Designing a minibinder against a bacterial ChrR-like cupin domain-containing protein

Target sequence: MAREPQGGTVMTEISINSADLPWERAENYPDGTMRKTLRKDSSGNPLTMLLKLPPGFAMDEHSHVVTEHHYLLEGEYEVKGEIFRAGQYHLISQHTDHGPFRSANGALLLVIWES

Starting binder, 74 residues: QPNVYILERDVEVAEPVNAAAIKAARDRYHEMIREYGAEQGLSPYSYNIVLKSRLIFSGGKWKMRYRGTIRRRN

The predicted pose of the binder on its target:
């Protein structure tokens, strides 16, 4: 017996203007780091967020068990001595090292983890 | 829920010991991290890994000795 589609339609689209969200402290990131969470996993962890790096931001080299995307929206950041400016995209494959990561004057990133 | 977890493992490196064999060991170690994290109740989207490793020869086999520091982000 086939299941009927749900009446009332389940919304599958997320539509958010980030200007309507408050900045929150990004726990366990370097002091001064702020974020706006746009999408979460089932446990409430960010899957898509804006990440605002303060001037003097530094994070040591690290890896992940999931693939991560960065898109630089504003400012600059430095990875392994190379400086990137707005428009820069990085795909950080799972299991690979990323960093060391620095931002002397601050930056705004879109960060996405692949689920 | 702790903010930091440590996982230490030796992972066999297939011969010939080359970049592909080392990458395979690193991939397997990260799979062990993901499994361990799940056992600790950690979402795979919730942590960073700082990894130290060295290649060793022990028990007649090449192995990569890993120490991973798992740091929660959330």
């Amino acid at each position: 017996m086939a299941r009927e589609p749900q009446g009332g339609t389940v919304m599958t689209e997320i539509s958010i203007n980030s200007a309507d969200l408050p900045w929150e402290r990004a726990e366990n990131y370097p002091d001064g780091t702020m974020r706006k969470t746009l999408r979460k996993d089932s446990s409430g962890n960010p899957l898509t967020m804006l990440l605002k790096l303060p001037p003097g931001f530094a994070m040591d080299e690290h890896s992940h068990v999931v693939t991560e995307h960065h898109y630089l929206l504003e400012g600059e950041y430095e990875v392994k001595g190379e400086i990137f400016r707005a428009g820069q995209y990085h795909l950080i494959s799972q299991h690979t090292d990323h960093g060391p990561f620095r931002s002397a004057n601050g930056a705004l990133l879109l960060v996405i983890w692949e689920s | 829920q702790p903010n930091v977890y440590i996982l230490e493992r030796d992972v066999e490196v297939a011969e010939p010991v080359n970049a592909a064999a080392i990458k395979a060991a690193r991939d397997r170690y990260h799979e062990m991290i993901r499994e361990y994290g799940a056992e600790q109740g950690l979402s795979p989207y919730s942590y960073n890994i700082v990894l130290k490793s060295r290649l060793i020869f022990s028990g007649g086999k090449w192995k990569m000795r890993y120490r991973g520091t798992i740091r929660r982000r959330n």

The site is mostly loops. Target H62 to V66 meet the binder's first helix and second strand, and that helix also reaches target H95 and D97. A binder loop lies against target D41, N45, L47 and S115, while the binder's tail meets target N28, Y29, R35 and W113. Residues belong to the binder unless marked as the target's. All structures and effects on binding here come from computation, not experiment.

1. The first variant is R26N/Y45F/R72L. R26 forms a salt bridge with target D97, loop residue Y45 rests against target D41, L47, V66 and S115, and R72's backbone hydrogen-bonds to target N28. If you make these replacements, predicted binding goes down. L72 keeps the backbone bond and F45 reaches target W113, but N26 loses the salt bridge and I49 packs less closely. Either loss may contribute.

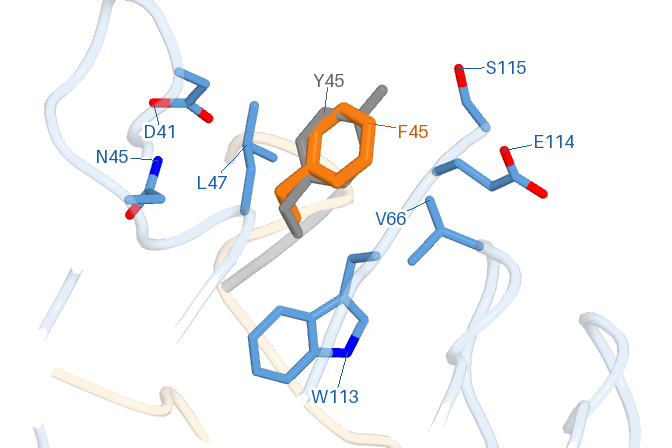
Y45F, with the old side chain gray, the new one orange, and target residues including D41, L47 and W113 blue. In every panel, a dashed line is a polar contact in that particular model; the discussion ignores those that don't recur across predictions.

2. R26K/D27A/S43A alters three polar contacts: R26 with target D97, D27 with target H95, and S43 with target D41. The prediction: essentially no change in binding. K26 preserves the salt bridge, while both alanines give up hydrogen bonds. Those bonds may be dispensable, or offset by a new one from Y45 to target D41.

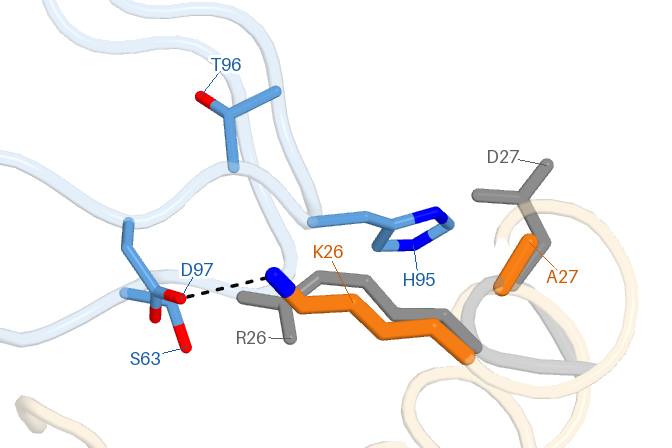
R26K/D27A beside target H95 and D97.

3. In N48D/R73G, both old residues hydrogen-bond to target H64, and R73 also lies against target Y29 and W113. With this pair, computed binding comes out far weaker than for the starting design. The model finds no reliable bound arrangement, so new contacts cannot be read. Removing the arginine side chain may loosen the tail, but the two effects are not separated.

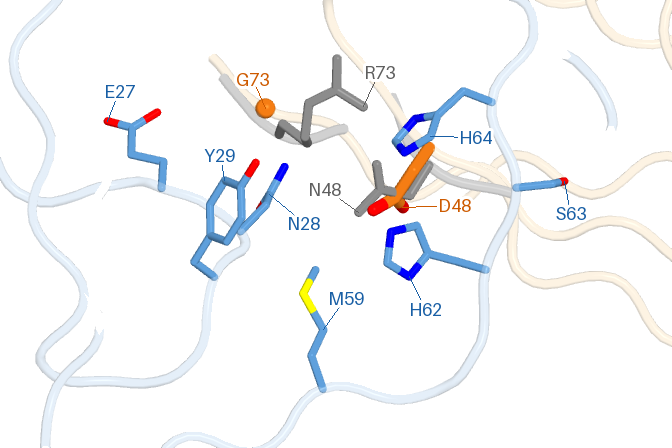
N48D/R73G near target Y29, H62 and H64.

4. D27K/P44G/I49V changes D27, bonded to target H95; P44, which grazes target V65 and V66; and I49, which pairs backbones with target S63. With these in place, modelled binding is far weaker than at the start, and the binder's placement is uncertain. Charge reversal, a floppier loop or a shorter strand side chain could each be responsible.

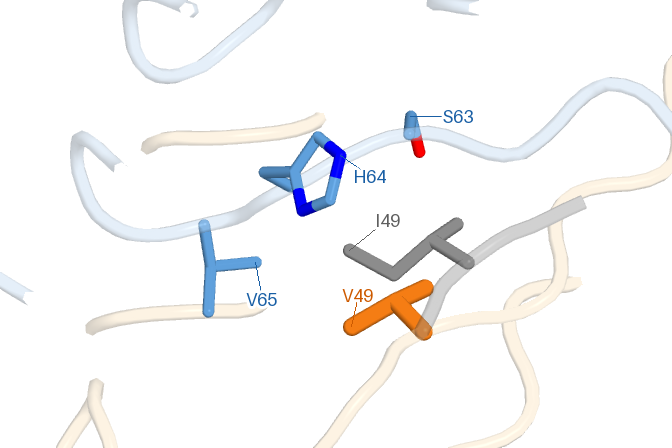
I49V beside target S63, H64 and V65.

5. Y45T/N48S shortens two side chains: Y45, lying against target D41, L47, V66 and S115, and N48, against target H62 and H64. In silico, affinity improves over the start, making this the best design so far. T45 hydrogen-bonds to the backbone of target P46 and touches target L47, V66 and W113, while S48 retains target H62. Threonine's hydroxyl and methyl may suit this partly nonpolar patch, though neither replacement is tested alone.

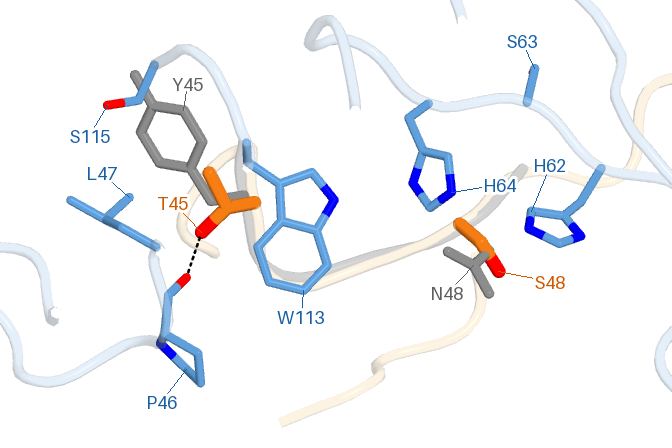
Y45T/N48S with target P46, L47, H62 and W113.

6. Building on that design, H30L/I49H/R72D replaces H30 and I49, both hydrogen-bonded to target S63, and R72, whose backbone binds target N28. If you make these changes, predicted binding drops steeply, leaving no trustworthy model of the complex. Leucine cannot supply H30's side-chain hydrogen bond, and histidine may fit poorly in place of I49.

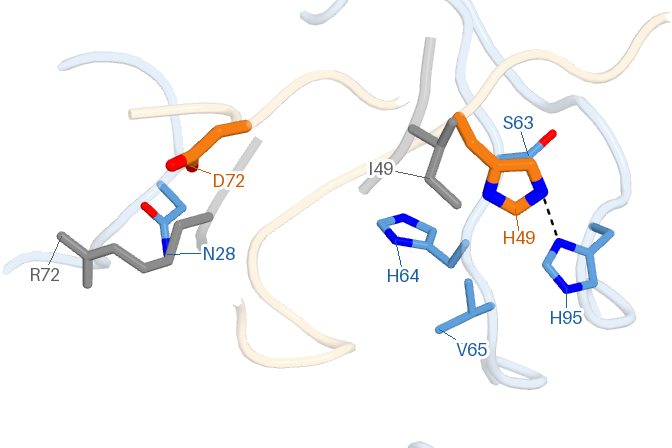
I49H/R72D near target N28, S63 and H64.

7. N3A/R26H/P44I alters N3, which brushes target N28; R26, paired with target D97; and P44, now resting on target V66. The computed result: a much worse binder, with no dependable placement. Mostly neutral histidine is probably a poor partner for aspartate, and losing proline may relax the loop.

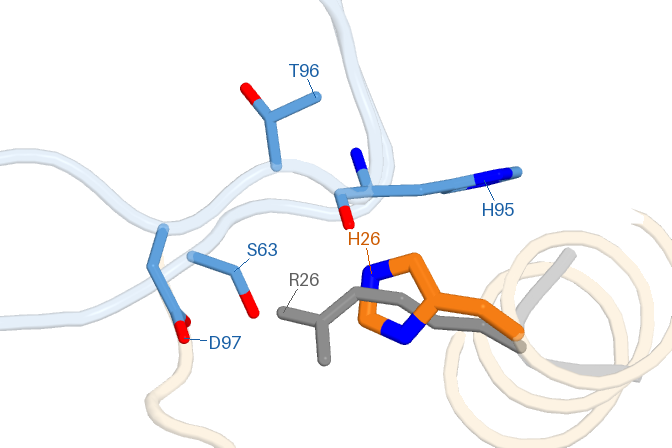
R26H, overlaid on the earlier design's pose, beside target H95 and D97.

8. D27K/S43T/I49K involves residues that hydrogen-bond to target H95, D41 and S63, respectively. With this trio, predicted binding comes out far weaker than for the best design so far, and the contacts are unresolved. As in variant 4, D27K accompanies a replacement of I49, so their effects remain entangled.

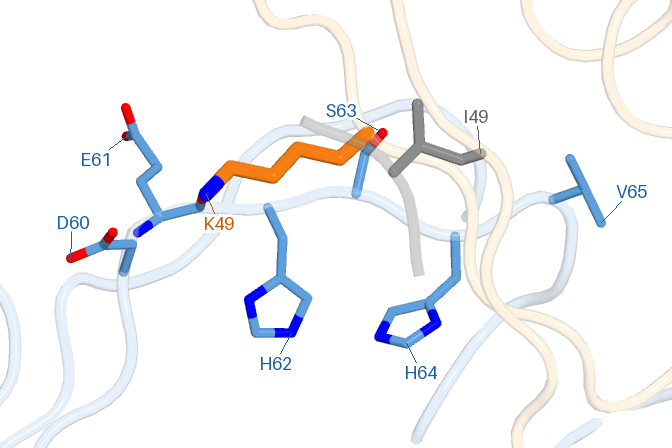
I49K, overlaid on the earlier design's pose, along target D60 to V65.

9. P44N/R72M replaces the loop proline touching target V66 and the third-strand arginine whose backbone meets target N28. With both in place, binding is expected to be far weaker, and no convincing complex emerges. Methionine can offer the same backbone bond, so loss of proline's rigidity is a plausible, unproven cause.

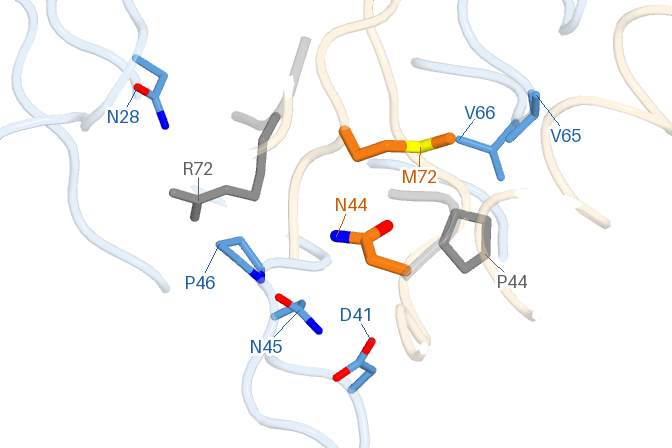
P44N/R72M, overlaid on the earlier design's pose, near target N28 and V66.

10. In P44L/S46A/R73K, the old residues meet target V66, target N45 (faintly), and target N28, Y29 and R35, respectively. In silico, affinity declines sharply, and the binder has no settled position. Every variant lacking P44 has now fared badly, which suggests that loop shape matters, although each carries other replacements.

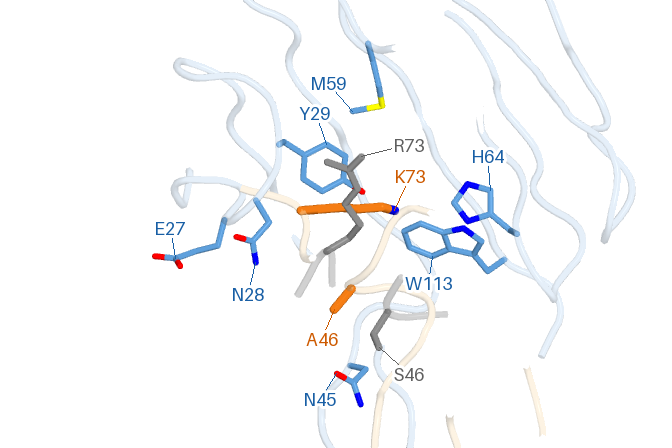
S46A/R73K, overlaid on the earlier design's pose, near target N28, Y29 and N45.

11. Next comes H30Y/T45Y/S48D/R54E. H30 hydrogen-bonds to target S63 and T45 to target P46, while S48 touches target H62 and R54 has no lasting contact. If you make all four replacements, predicted binding goes up, and they are carried forward. Y30 keeps the bond to target S63 and also packs against it. Y45 spreads across target D41, L47, V66, W113 and E114 and bonds to target S115, while D48 bonds to target H64. E54 stays out of contact. Broader aromatic packing and added hydrogen bonds probably help. Since both removing and restoring Y45 accompany gains, its value cannot be judged apart from the other changes.

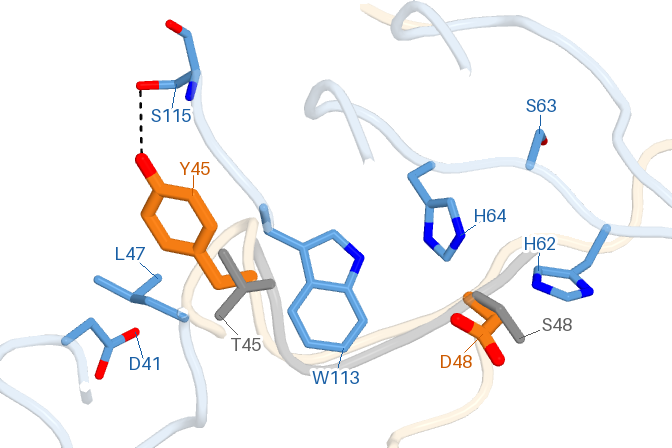
T45Y/S48D with target L47, H64, W113 and S115.

12. Y30W/Y45R/I49L changes Y30, against target S63 and H95; Y45, on the patch around target L47 and W113; and I49, alongside target S63 and H64. The prediction: a far worse binder, without a reliable bound structure. Arginine may cover that patch poorly, while tryptophan's bulk or leucine's different branching could disturb the fit near target S63.

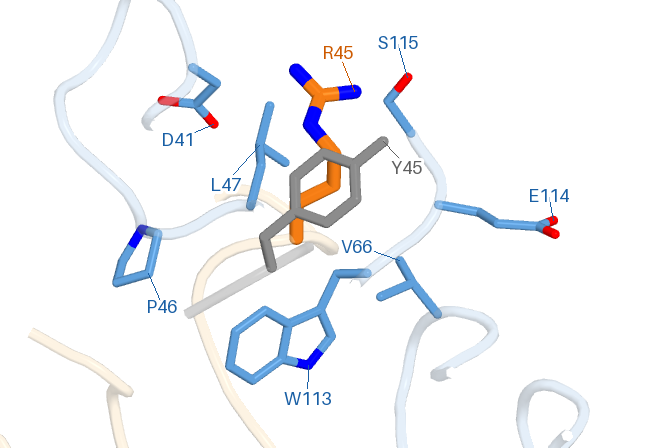
Y45R among target D41, L47, V66 and W113.

13. In R34V/R72L, helix residue R34 touches target V65 and hydrogen-bonds to its backbone, while R72 bonds to target N28. With this pair, computed binding comes out about equal to the best design so far, which is retained. V34 still touches target V65, and L72 keeps the backbone bond. A new salt bridge from R71 to target D60 may offset losses such as D48's bond to target H64.

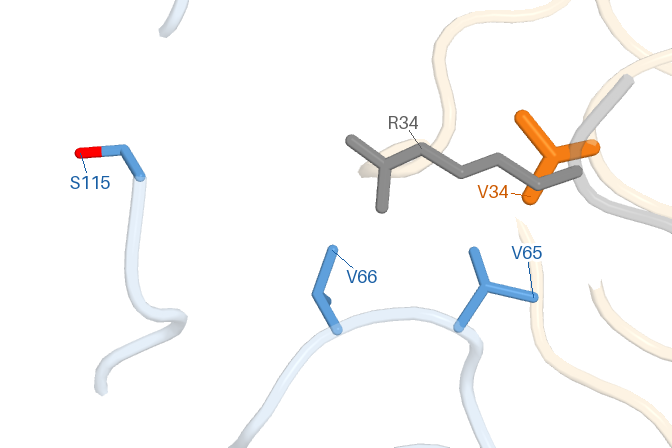
R34V beside target V65 and V66.

14. Y29F/E31D/L51I makes conservative replacements in the binder's first helix and second strand, at positions with no persistent target contact. With them in place, modelled binding is stronger, and this becomes the best design so far. D31 only grazes target H95, F29 and I51 make no lasting contact, and D48 loses packing against target H64. The contacts do not explain the gain.

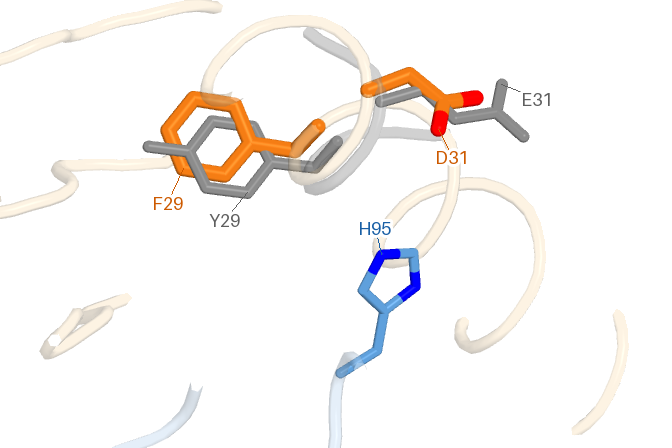
Binder replacements Y29F/E31D, shown with target H95.

15. Y30D/V50E/R72K/N74F replaces Y30, bonded to target S63; V50, skimming target E61 and H62; R72, bonded to target N28; and N74, bonded to target R35 and N45. In silico, affinity falls far below that of the best design so far. F74 finds packing against target M49 and W113, but all those hydrogen bonds disappear and E50 sits near target D60. Lost polar contacts and charge repulsion likely outweigh the added packing.

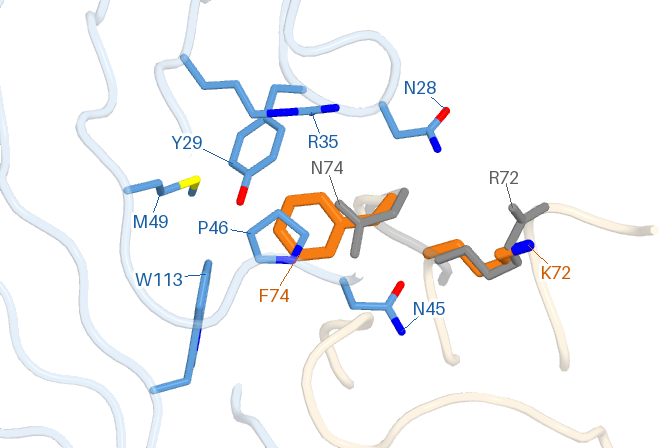
R72K/N74F with target N28, R35, M49 and W113.

16. S43T/R73K alters S43, bonded to target D41, and R73, which lies against target Y29 and W113 and bonds to target H64. If you make both replacements, predicted binding goes down. T43 loses its hydrogen bond, K73 retains only target Y29, and Y45 loses a bond to target S115 while gaining one to target D41. Because variant 2 tolerates losing S43's bond, the absence of arginine's flat, hydrogen-bonding guanidinium group is the likelier cause.

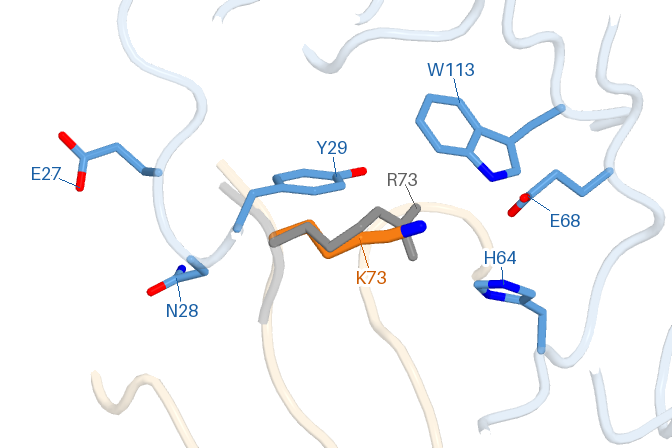
R73K near target Y29, H64 and W113.

The best design overall is variant 14, which carries Y29F/H30Y/E31D/N48D/L51I/R54E relative to the start and is predicted to bind far better.

Final sequence: QPNVYILERDVEVAEPVNAAAIKAARDRFYDMIREYGAEQGLSPYSYDIVIKSELIFSGGKWKMRYRGTIRRRN

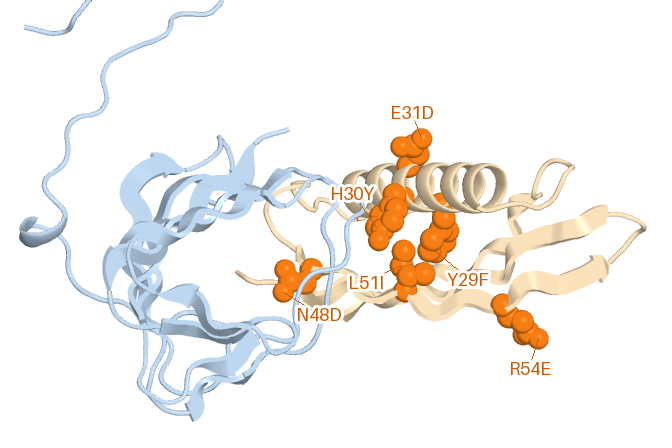
The final complex, with the target pale blue, the binder pale orange, and side chains that differ from the start as orange spheres.

What does this target want from a binder? The predictions favor a second strand that pairs with target S63 through I49, with a small polar residue at 48, such as aspartate, beside target H62 and H64. On the helix, they favor arginine or lysine at 26 for target D97, and tyrosine at 30 against target S63 and H95. In the loop, they favor P44 followed by a residue that both packs and hydrogen-bonds near target L47 and W113: tyrosine in the best design, though threonine also serves. In the tail, they favor R73 against the target's aromatic rings and polar N74 for target R35 and N45.

Positions 34 and 72 appear more tolerant, accepting valine and leucine together. The predictions argue against replacing P44, I49 or R73, putting lysine at 27, or bringing an acidic side chain close to target D60. Every variant combines several replacements, so each of these preferences remains an inference.